The target is a BACON domain-containing protein from Bacteroidota, and the binder is a nanobody, numbered sequentially along its chain.

Target sequence: MKPARLIPLLIIILLASCNNDPNYVLYTNVVIPIDERIVPETGQVGTPVTIHAEASEDNGCWSNINFRFDQKDDREYELWAAADFESTGVCPAVIVSADTTVSFTPTRTGDHVITVWMSSMYYERDTIIVTEAPDAR

Starting nanobody: EVQLVESGGGLVQPGGSLRLSCAASGRTSGILETGWFRQAPGQEREFVALIRRKSSSTDYSDSAKGRFTISRDNAKNTVYLQMNSLKPEDTGVYFCAAYVFSGGGSFYWGQGTQVTVSS

The two are predicted to dock like this:
Amino acid sequence: MKPARLIPLLIIILLASCNNDPNYVLYTNVVIPIDERIVPETGQVGTPVTIHAEASEDNGCWSNINFRFDQKDDREYELWAAADFESTGVCPAVIVSADTTVSFTPTRTGDHVITVWMSSMYYERDTIIVTEAPDAR
Amino acid sequence: EVQLVESGGGLVQPGGSLRLSCAASGRTSGILETGWFRQAPGQEREFVALIRRKSSSTDYSDSAKGRFTISRDNAKNTVYLQMNSLKPEDTGVYFCAAYVFSGGGSFYWGQGTQVTVSS
Repeated sequence: MKPARLIPLLIIILLASCNNDPNYVLYTNVVIPIDERIVPETGQVGTPVTIHAEASEDNGCWSNINFRFDQKDDREYELWAAADFESTGVCPAVIVSADTTVSFTPTRTGDHVITVWMSSMYYERDTIIVTEAPDAR
Repeated sequence: EVQLVESGGGLVQPGGSLRLSCAASGRTSGILETGWFRQAPGQEREFVALIRRKSSSTDYSDSAKGRFTISRDNAKNTVYLQMNSLKPEDTGVYFCAAYVFSGGGSFYWGQGTQVTVSS
């Protein structure tokens, strides 16, 4: 199992150039952990497969939690989360959370592998066993 | 920037224990995760354990589960890896790594500490 060096390097645009507050920071698209996911164990060619994912952070300086679901190869997918952090030095003590549903429709049988980034350093893989759909006539 | 210094490696017999330390310095407030990786000669570096700043949640490789414990002392900016029930296959150089969100997300690595498990 390889560390998270395969996470795409997003160009992070720091928009703090117009802010004179020495405590102000803004970081966008910071990779954050996926906390939970629900990945089906099986699927069928031609039928959408739905994956549920959740992510959170522990203070109110975080926002815009978003999820990326990318197909990397014919039967290989990646799922990861990111968020923005904006602070003037004091962060409200609240949980910020989001969830999503992503989907794909398999076109081939066999093992479909979802790489889920549980952090910037660590991933887990879920396998969806895809079979041919029964004759629906 | 963040600097990481590992310590605590050494020679130990099978079944023995070691505690590794990873002392962080510099802009440590931006660290989101700290982890341990190891590399045996001729092998690729492999994940061992991590601890997240959020809730101090942890993850372990299959080979580490049940034998190794990662923990953090925030007052000392230090992360520990307690390694119990050591086996010869645990031999390698152990590296500390930190993911830091300031500056757009960066990984920092220590120089490593040698662990040798042999009779």

Every structure and every effect on binding described here is predicted by computation, not measured.

What does E33A/F107H do to the starting nanobody? The pair gives a large predicted loss. Binder E33, in CDR1, hydrogen-bonds to target S119 and S120 and lies against M121, while binder F107, in CDR3, rests on S120 and M121. The variant has no reliable binding position. Alanine cannot make glutamate's side-chain hydrogen bonds, and histidine is more polar than phenylalanine, so either mutation could be responsible. The starting design remains the reference, the best design so far.

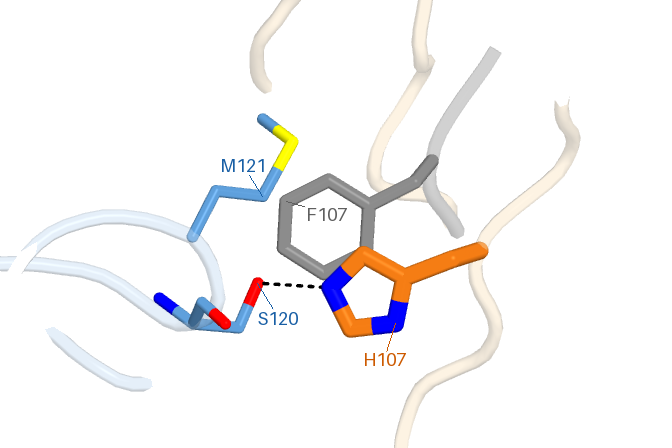
F107H is shown near target S120 and M121, with the old side chain in gray, the new one in orange and target residues in blue. Throughout, dashed lines are the polar contacts of just the one model drawn; the text follows the consensus of the predictions, so the two can differ.

How does S29D/F107I compare with the reference? It is favored by the calculation. Binder position 29, in CDR1, has no consistent target contact as either serine or aspartate. At binder position 107, isoleucine keeps the contact with target M121 and gives up the one with S120. An aliphatic side chain may suit the flexible, nonpolar methionine, but this step cannot apportion the credit. Both mutations enter the reference.

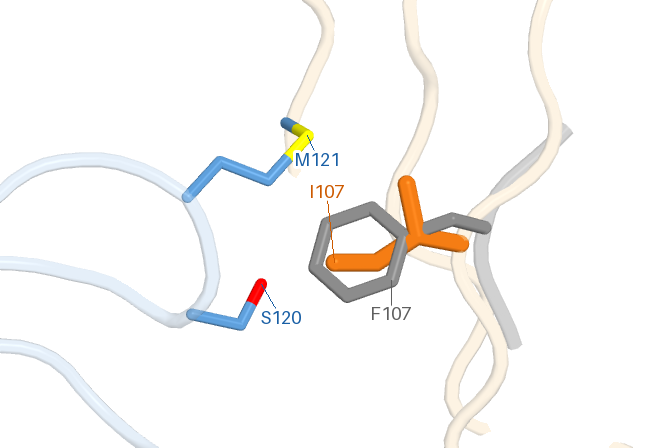
F107I is shown beside target S120 and M121.

What happens when the same CDR3 position is shortened by I107V? The result is a predicted gain. Isoleucine touches target M121 alone, whereas valine reaches both S120 and M121. Nearby, binder Y99 gains contact with target S119, and binder E33 trades its packing against S119 for M121 while losing its hydrogen bonds to S120. The smaller side chain may let the nanobody settle closer to this loop, although the mixed changes leave the reason uncertain. V107 is carried forward.

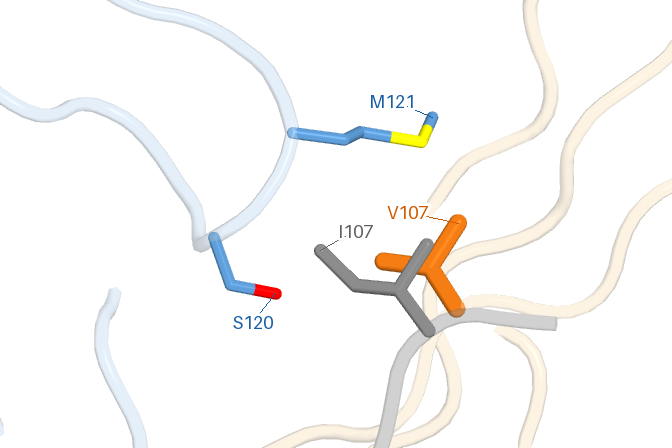
I107V is shown with target S120 and M121.

How does the design respond to F101N, also in CDR3? The variant is superior by the score. Binder F101 lies against target Y27, V30 and F85, while asparagine only grazes Y27, T28 and V30, and the nanobody shifts on the target. Binder L32 moves from target W62 onto Y27 and V30, and the backbone of binder D29 gains a hydrogen bond to Y27. Binder E33 loses its packing with target M121, as does binder L50 with target Y122. Removing the ring plausibly makes room for CDR1 to occupy this hydrophobic patch. N101 joins the reference.

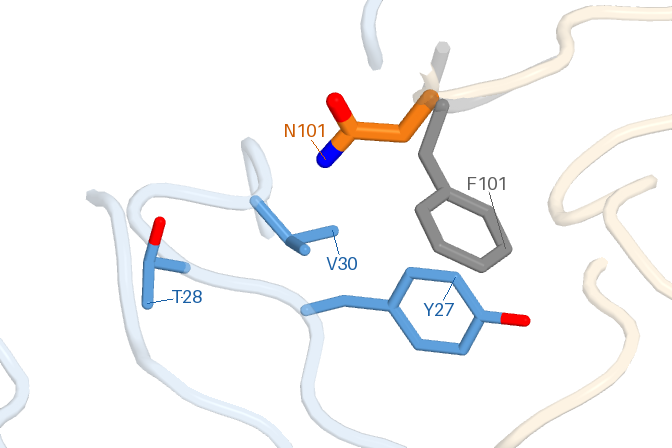
F101N is shown near target Y27, T28 and V30, with the old binder laid onto the new pose.

What is the effect of R52V in CDR2? It is predicted to be strongly deleterious. Binder R52 lies along target P33 and hydrogen-bonds to the backbone of M118, and with valine the model cannot place the nanobody with confidence. Arginine offers a long nonpolar stem and a hydrogen-bonding tip, and valine probably lacks the reach for either role. The reference keeps R52.

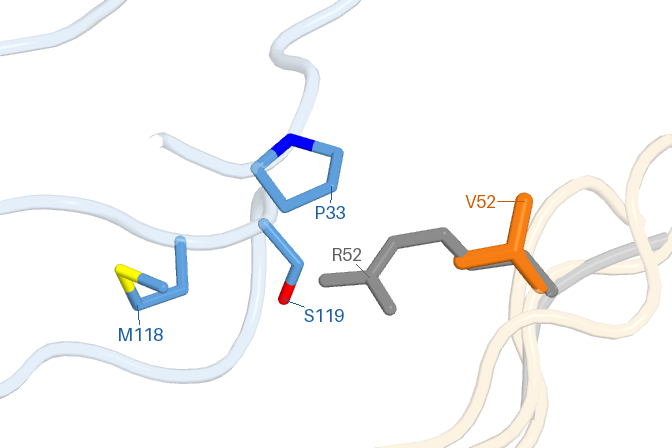
R52V is shown near target P33, M118 and S119, with the variant laid onto the earlier design's pose.

Where does S56N, further along CDR2, leave the design? It ends up far inferior by the score. Binder S56 hydrogen-bonds to target D58 through both its backbone and its hydroxyl, whereas the asparagine variant has no dependable pose. Asparagine can also donate hydrogen bonds, so the likely difficulty is geometry: its longer side chain may not fit where serine meets the carboxylate. S56 stays.

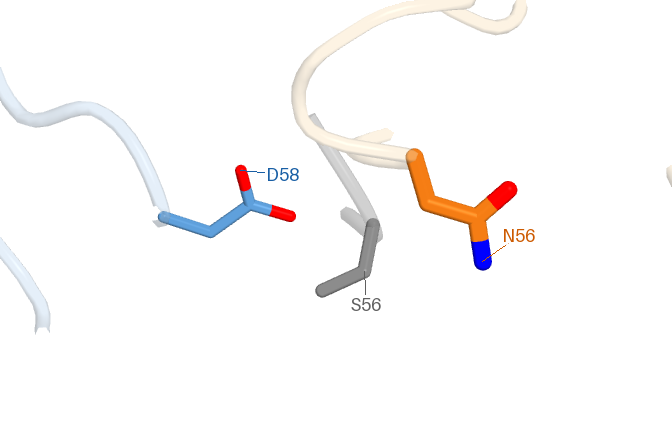
S56N is shown next to target D58.

What follows from changing both CDR2 positions with R52L/S56H? The calculation strongly disfavors the combination. The reference's links from binder R52 to target P33 and M118, and from binder S56 to target D58, give way to an uncertain placement. Leucine cannot hydrogen-bond through its side chain, and histidine is much bulkier than serine. Both could contribute, and neither is adopted.

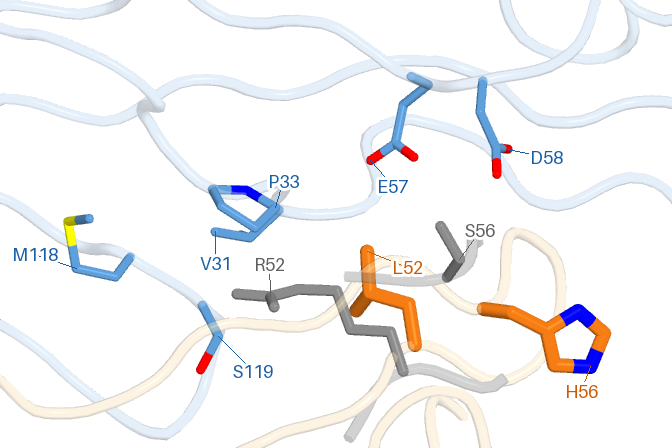
R52L/S56H is shown among target V31, P33, E57, D58, M118 and S119.

How does L32F/Y99H, spanning CDR1 and CDR3, fare? A large loss is predicted. In the reference, binder L32 sits against target Y27 and V30, and binder Y99 covers target S120 and M121. No trustworthy complex emerges for the variant. Phenylalanine may crowd the first patch, and histidine offers less nonpolar surface to the second, but this step does not separate the two effects. The reference is unchanged.

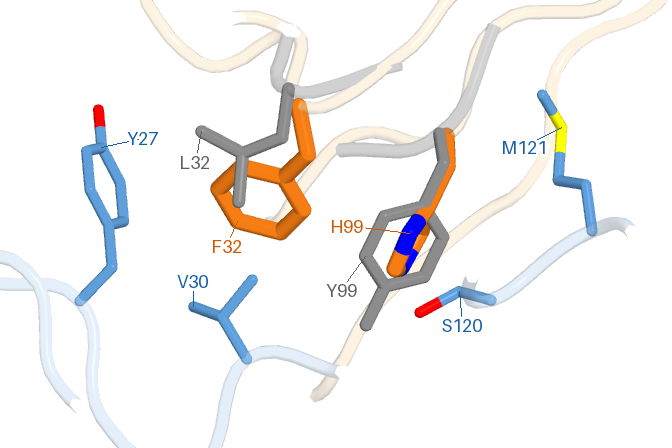
L32F/Y99H is shown with target Y27, V30, S120 and M121, the variant laid onto the earlier design's pose.

What does E33D, which preserves the charge, do? It is predicted to be highly deleterious. Binder E33 now hydrogen-bonds to target S119 and to the backbone of S120 and M121, and also nestles against both serines. With aspartate, the binding position becomes uncertain. A side chain shorter by one methylene probably cannot bring its carboxylate to these donors, which suggests that reach matters as well as charge. E33 is retained.

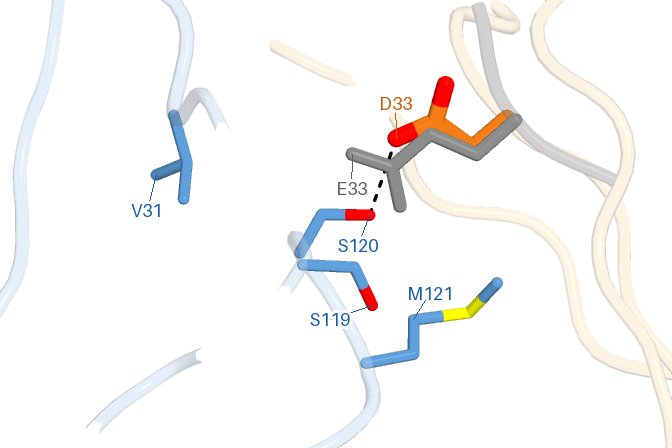
E33D is shown near target V31, S119, S120 and M121.

How is D29H in CDR1 judged? It is heavily disfavored by the calculation. Binder D29 makes a backbone hydrogen bond to target Y27, while histidine leaves only a glancing contact with that residue. Because the bond comes from the main chain, the contacts do not explain the side-chain preference. Aspartate may help hold the loop in a suitable shape, and it stays in the reference.

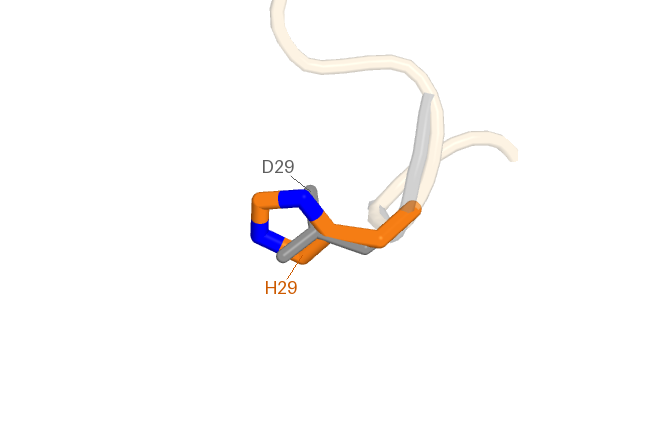
D29H is shown with no target residue close enough to be drawn.

And what about D29R at the same position? This is a large predicted loss too. In place of the binder's backbone hydrogen bond to target Y27, there is no well-defined pose. Arginine and histidine are both larger than aspartate and both lack its negative charge, so size, charge or loop shape could account for the two results. D29 is kept.

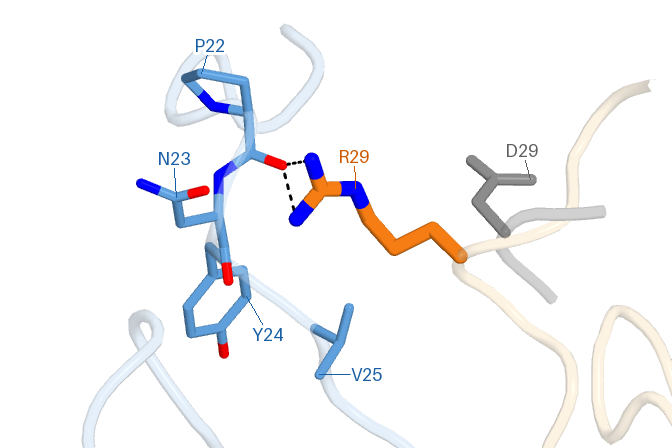
D29R is shown with target P22, N23, Y24 and V25.

What does L32F do on its own? The variant is far inferior by the score. Like leucine, binder F32 contacts target Y27 and V30, and it also reaches W62. Elsewhere, however, binder E33 loses its packing with target S120, and binder L50 loses S119 and M121. The larger ring seems to add contact on one patch at the cost of the fit on another. This mutation alone could therefore account for the loss with L32F/Y99H, leaving the effect of Y99H unknown. L32 remains.

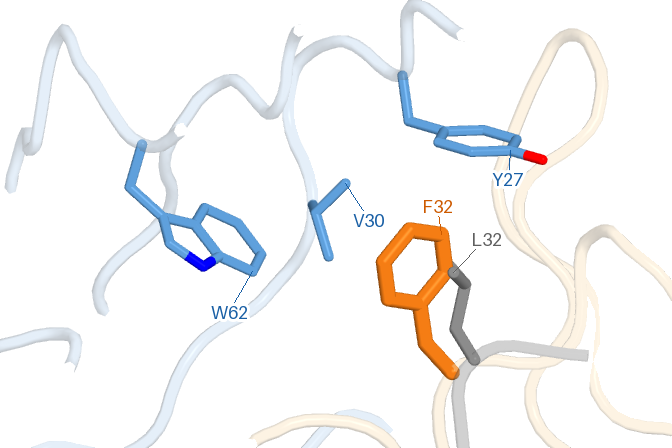
L32F is shown against target Y27, V30 and W62.

What comes of K54Y in CDR2? It is predicted to be beneficial. Binder K54 lies against target W62 and F85, and its backbone hydrogen-bonds to target N59 and W62. Tyrosine preserves those bonds and sets its side chain against Y27 and F85. An aromatic ring probably suits these aromatic neighbors better than a flexible, charged lysine does. Y54 becomes part of the reference.

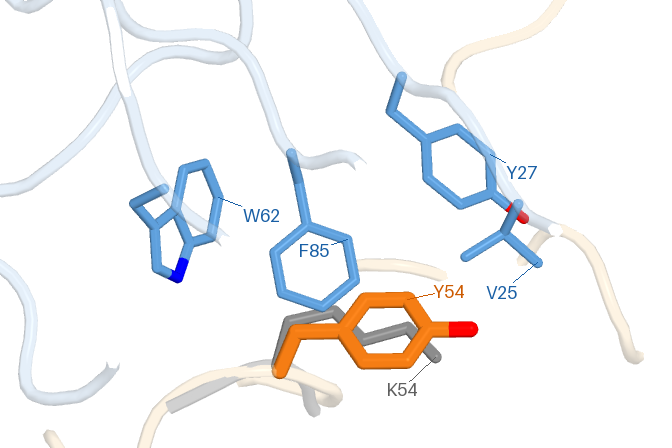
K54Y is shown among target V25, Y27, W62 and F85.

How does the small, polar substitution R52T perform? The calculation disfavors it by a wide margin. Binder R52 contacts target P33 and the backbone of M118, but threonine makes no lasting contact with the target. Its hydroxyl could form a hydrogen bond, yet presumably lies too far away. Together with the valine result, this points to a need for arginine's length, so R52 stays.

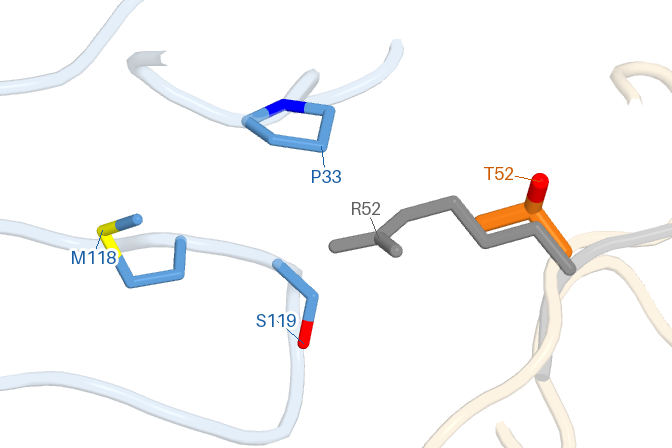
R52T is shown near target P33, M118 and S119.

What is the outcome of Y54H/A97E? The pair is predicted to be strongly deleterious. Binder H54 keeps tyrosine's contacts with target Y27 and F85 and the backbone bonds to N59 and W62. In CDR3, binder E97 touches target M121, as alanine does. However, binder E33 loses its hydrogen bonds to target S119 and the M121 backbone, and binder Y99 loses contact with M121. A larger, charged residue beside the methionine may disturb this region, though a cost from histidine cannot be excluded. Neither mutation is kept.

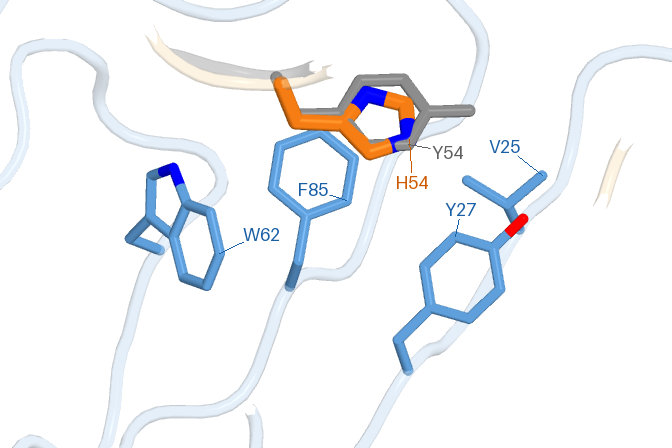
Y54H is shown with target V25, Y27, W62 and F85.

The best design overall is the reference reached with K54Y. It carries S29D/K54Y/F101N/F107V, is far superior to the start by the score, and has a confidently predicted interface.

Final nanobody: EVQLVESGGGLVQPGGSLRLSCAASGRTDGILETGWFRQAPGQEREFVALIRRYSSSTDYSDSAKGRFTISRDNAKNTVYLQMNSLKPEDTGVYFCAAYVNSGGGSVYWGQGTQVTVSS

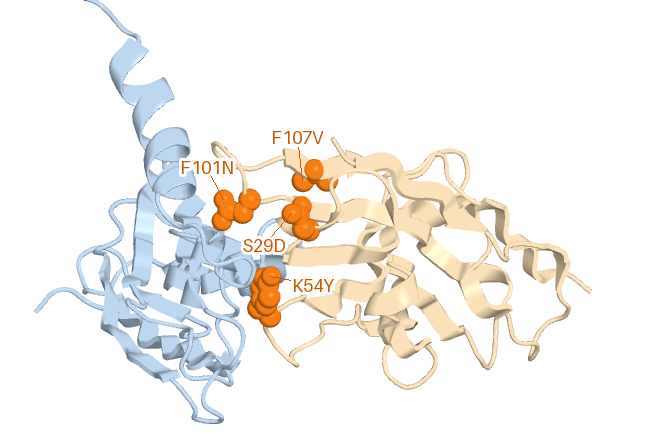
The whole final complex is shown with the target in pale blue, the binder in pale orange and the side chains that differ from the start as orange spheres.

What, then, does this target want from a binder? Around target M118 to Y122, the predictions favor long polar side chains that reach the backbone: glutamate at binder position 33 for S119 to M121, and arginine at 52 for M118 and neighboring P33. Target M121 is surrounded by binder F37, L50, A97, Y99 and V107, with valine preferred to isoleucine at 107. Binder F47 and D59 meet target Y122, although these two positions, like 37 and 50, are untested.

On the patch formed by target Y27, V30 and F85, the predictions favor leucine at binder position 32, tyrosine at 54, and asparagine over phenylalanine at 101. They also favor aspartate at 29, whose backbone bonds to target Y27, and serine at 56, which bonds to target D58 while binder S55 bonds to target E57.

The calculations argue against shortening binder residues 33 or 52 and against enlarging 29, 32 or 56. Histidine at 54, 99 or 107 and glutamate at 97 appear only in disfavored pairs, so they remain suspect without being individually ruled out.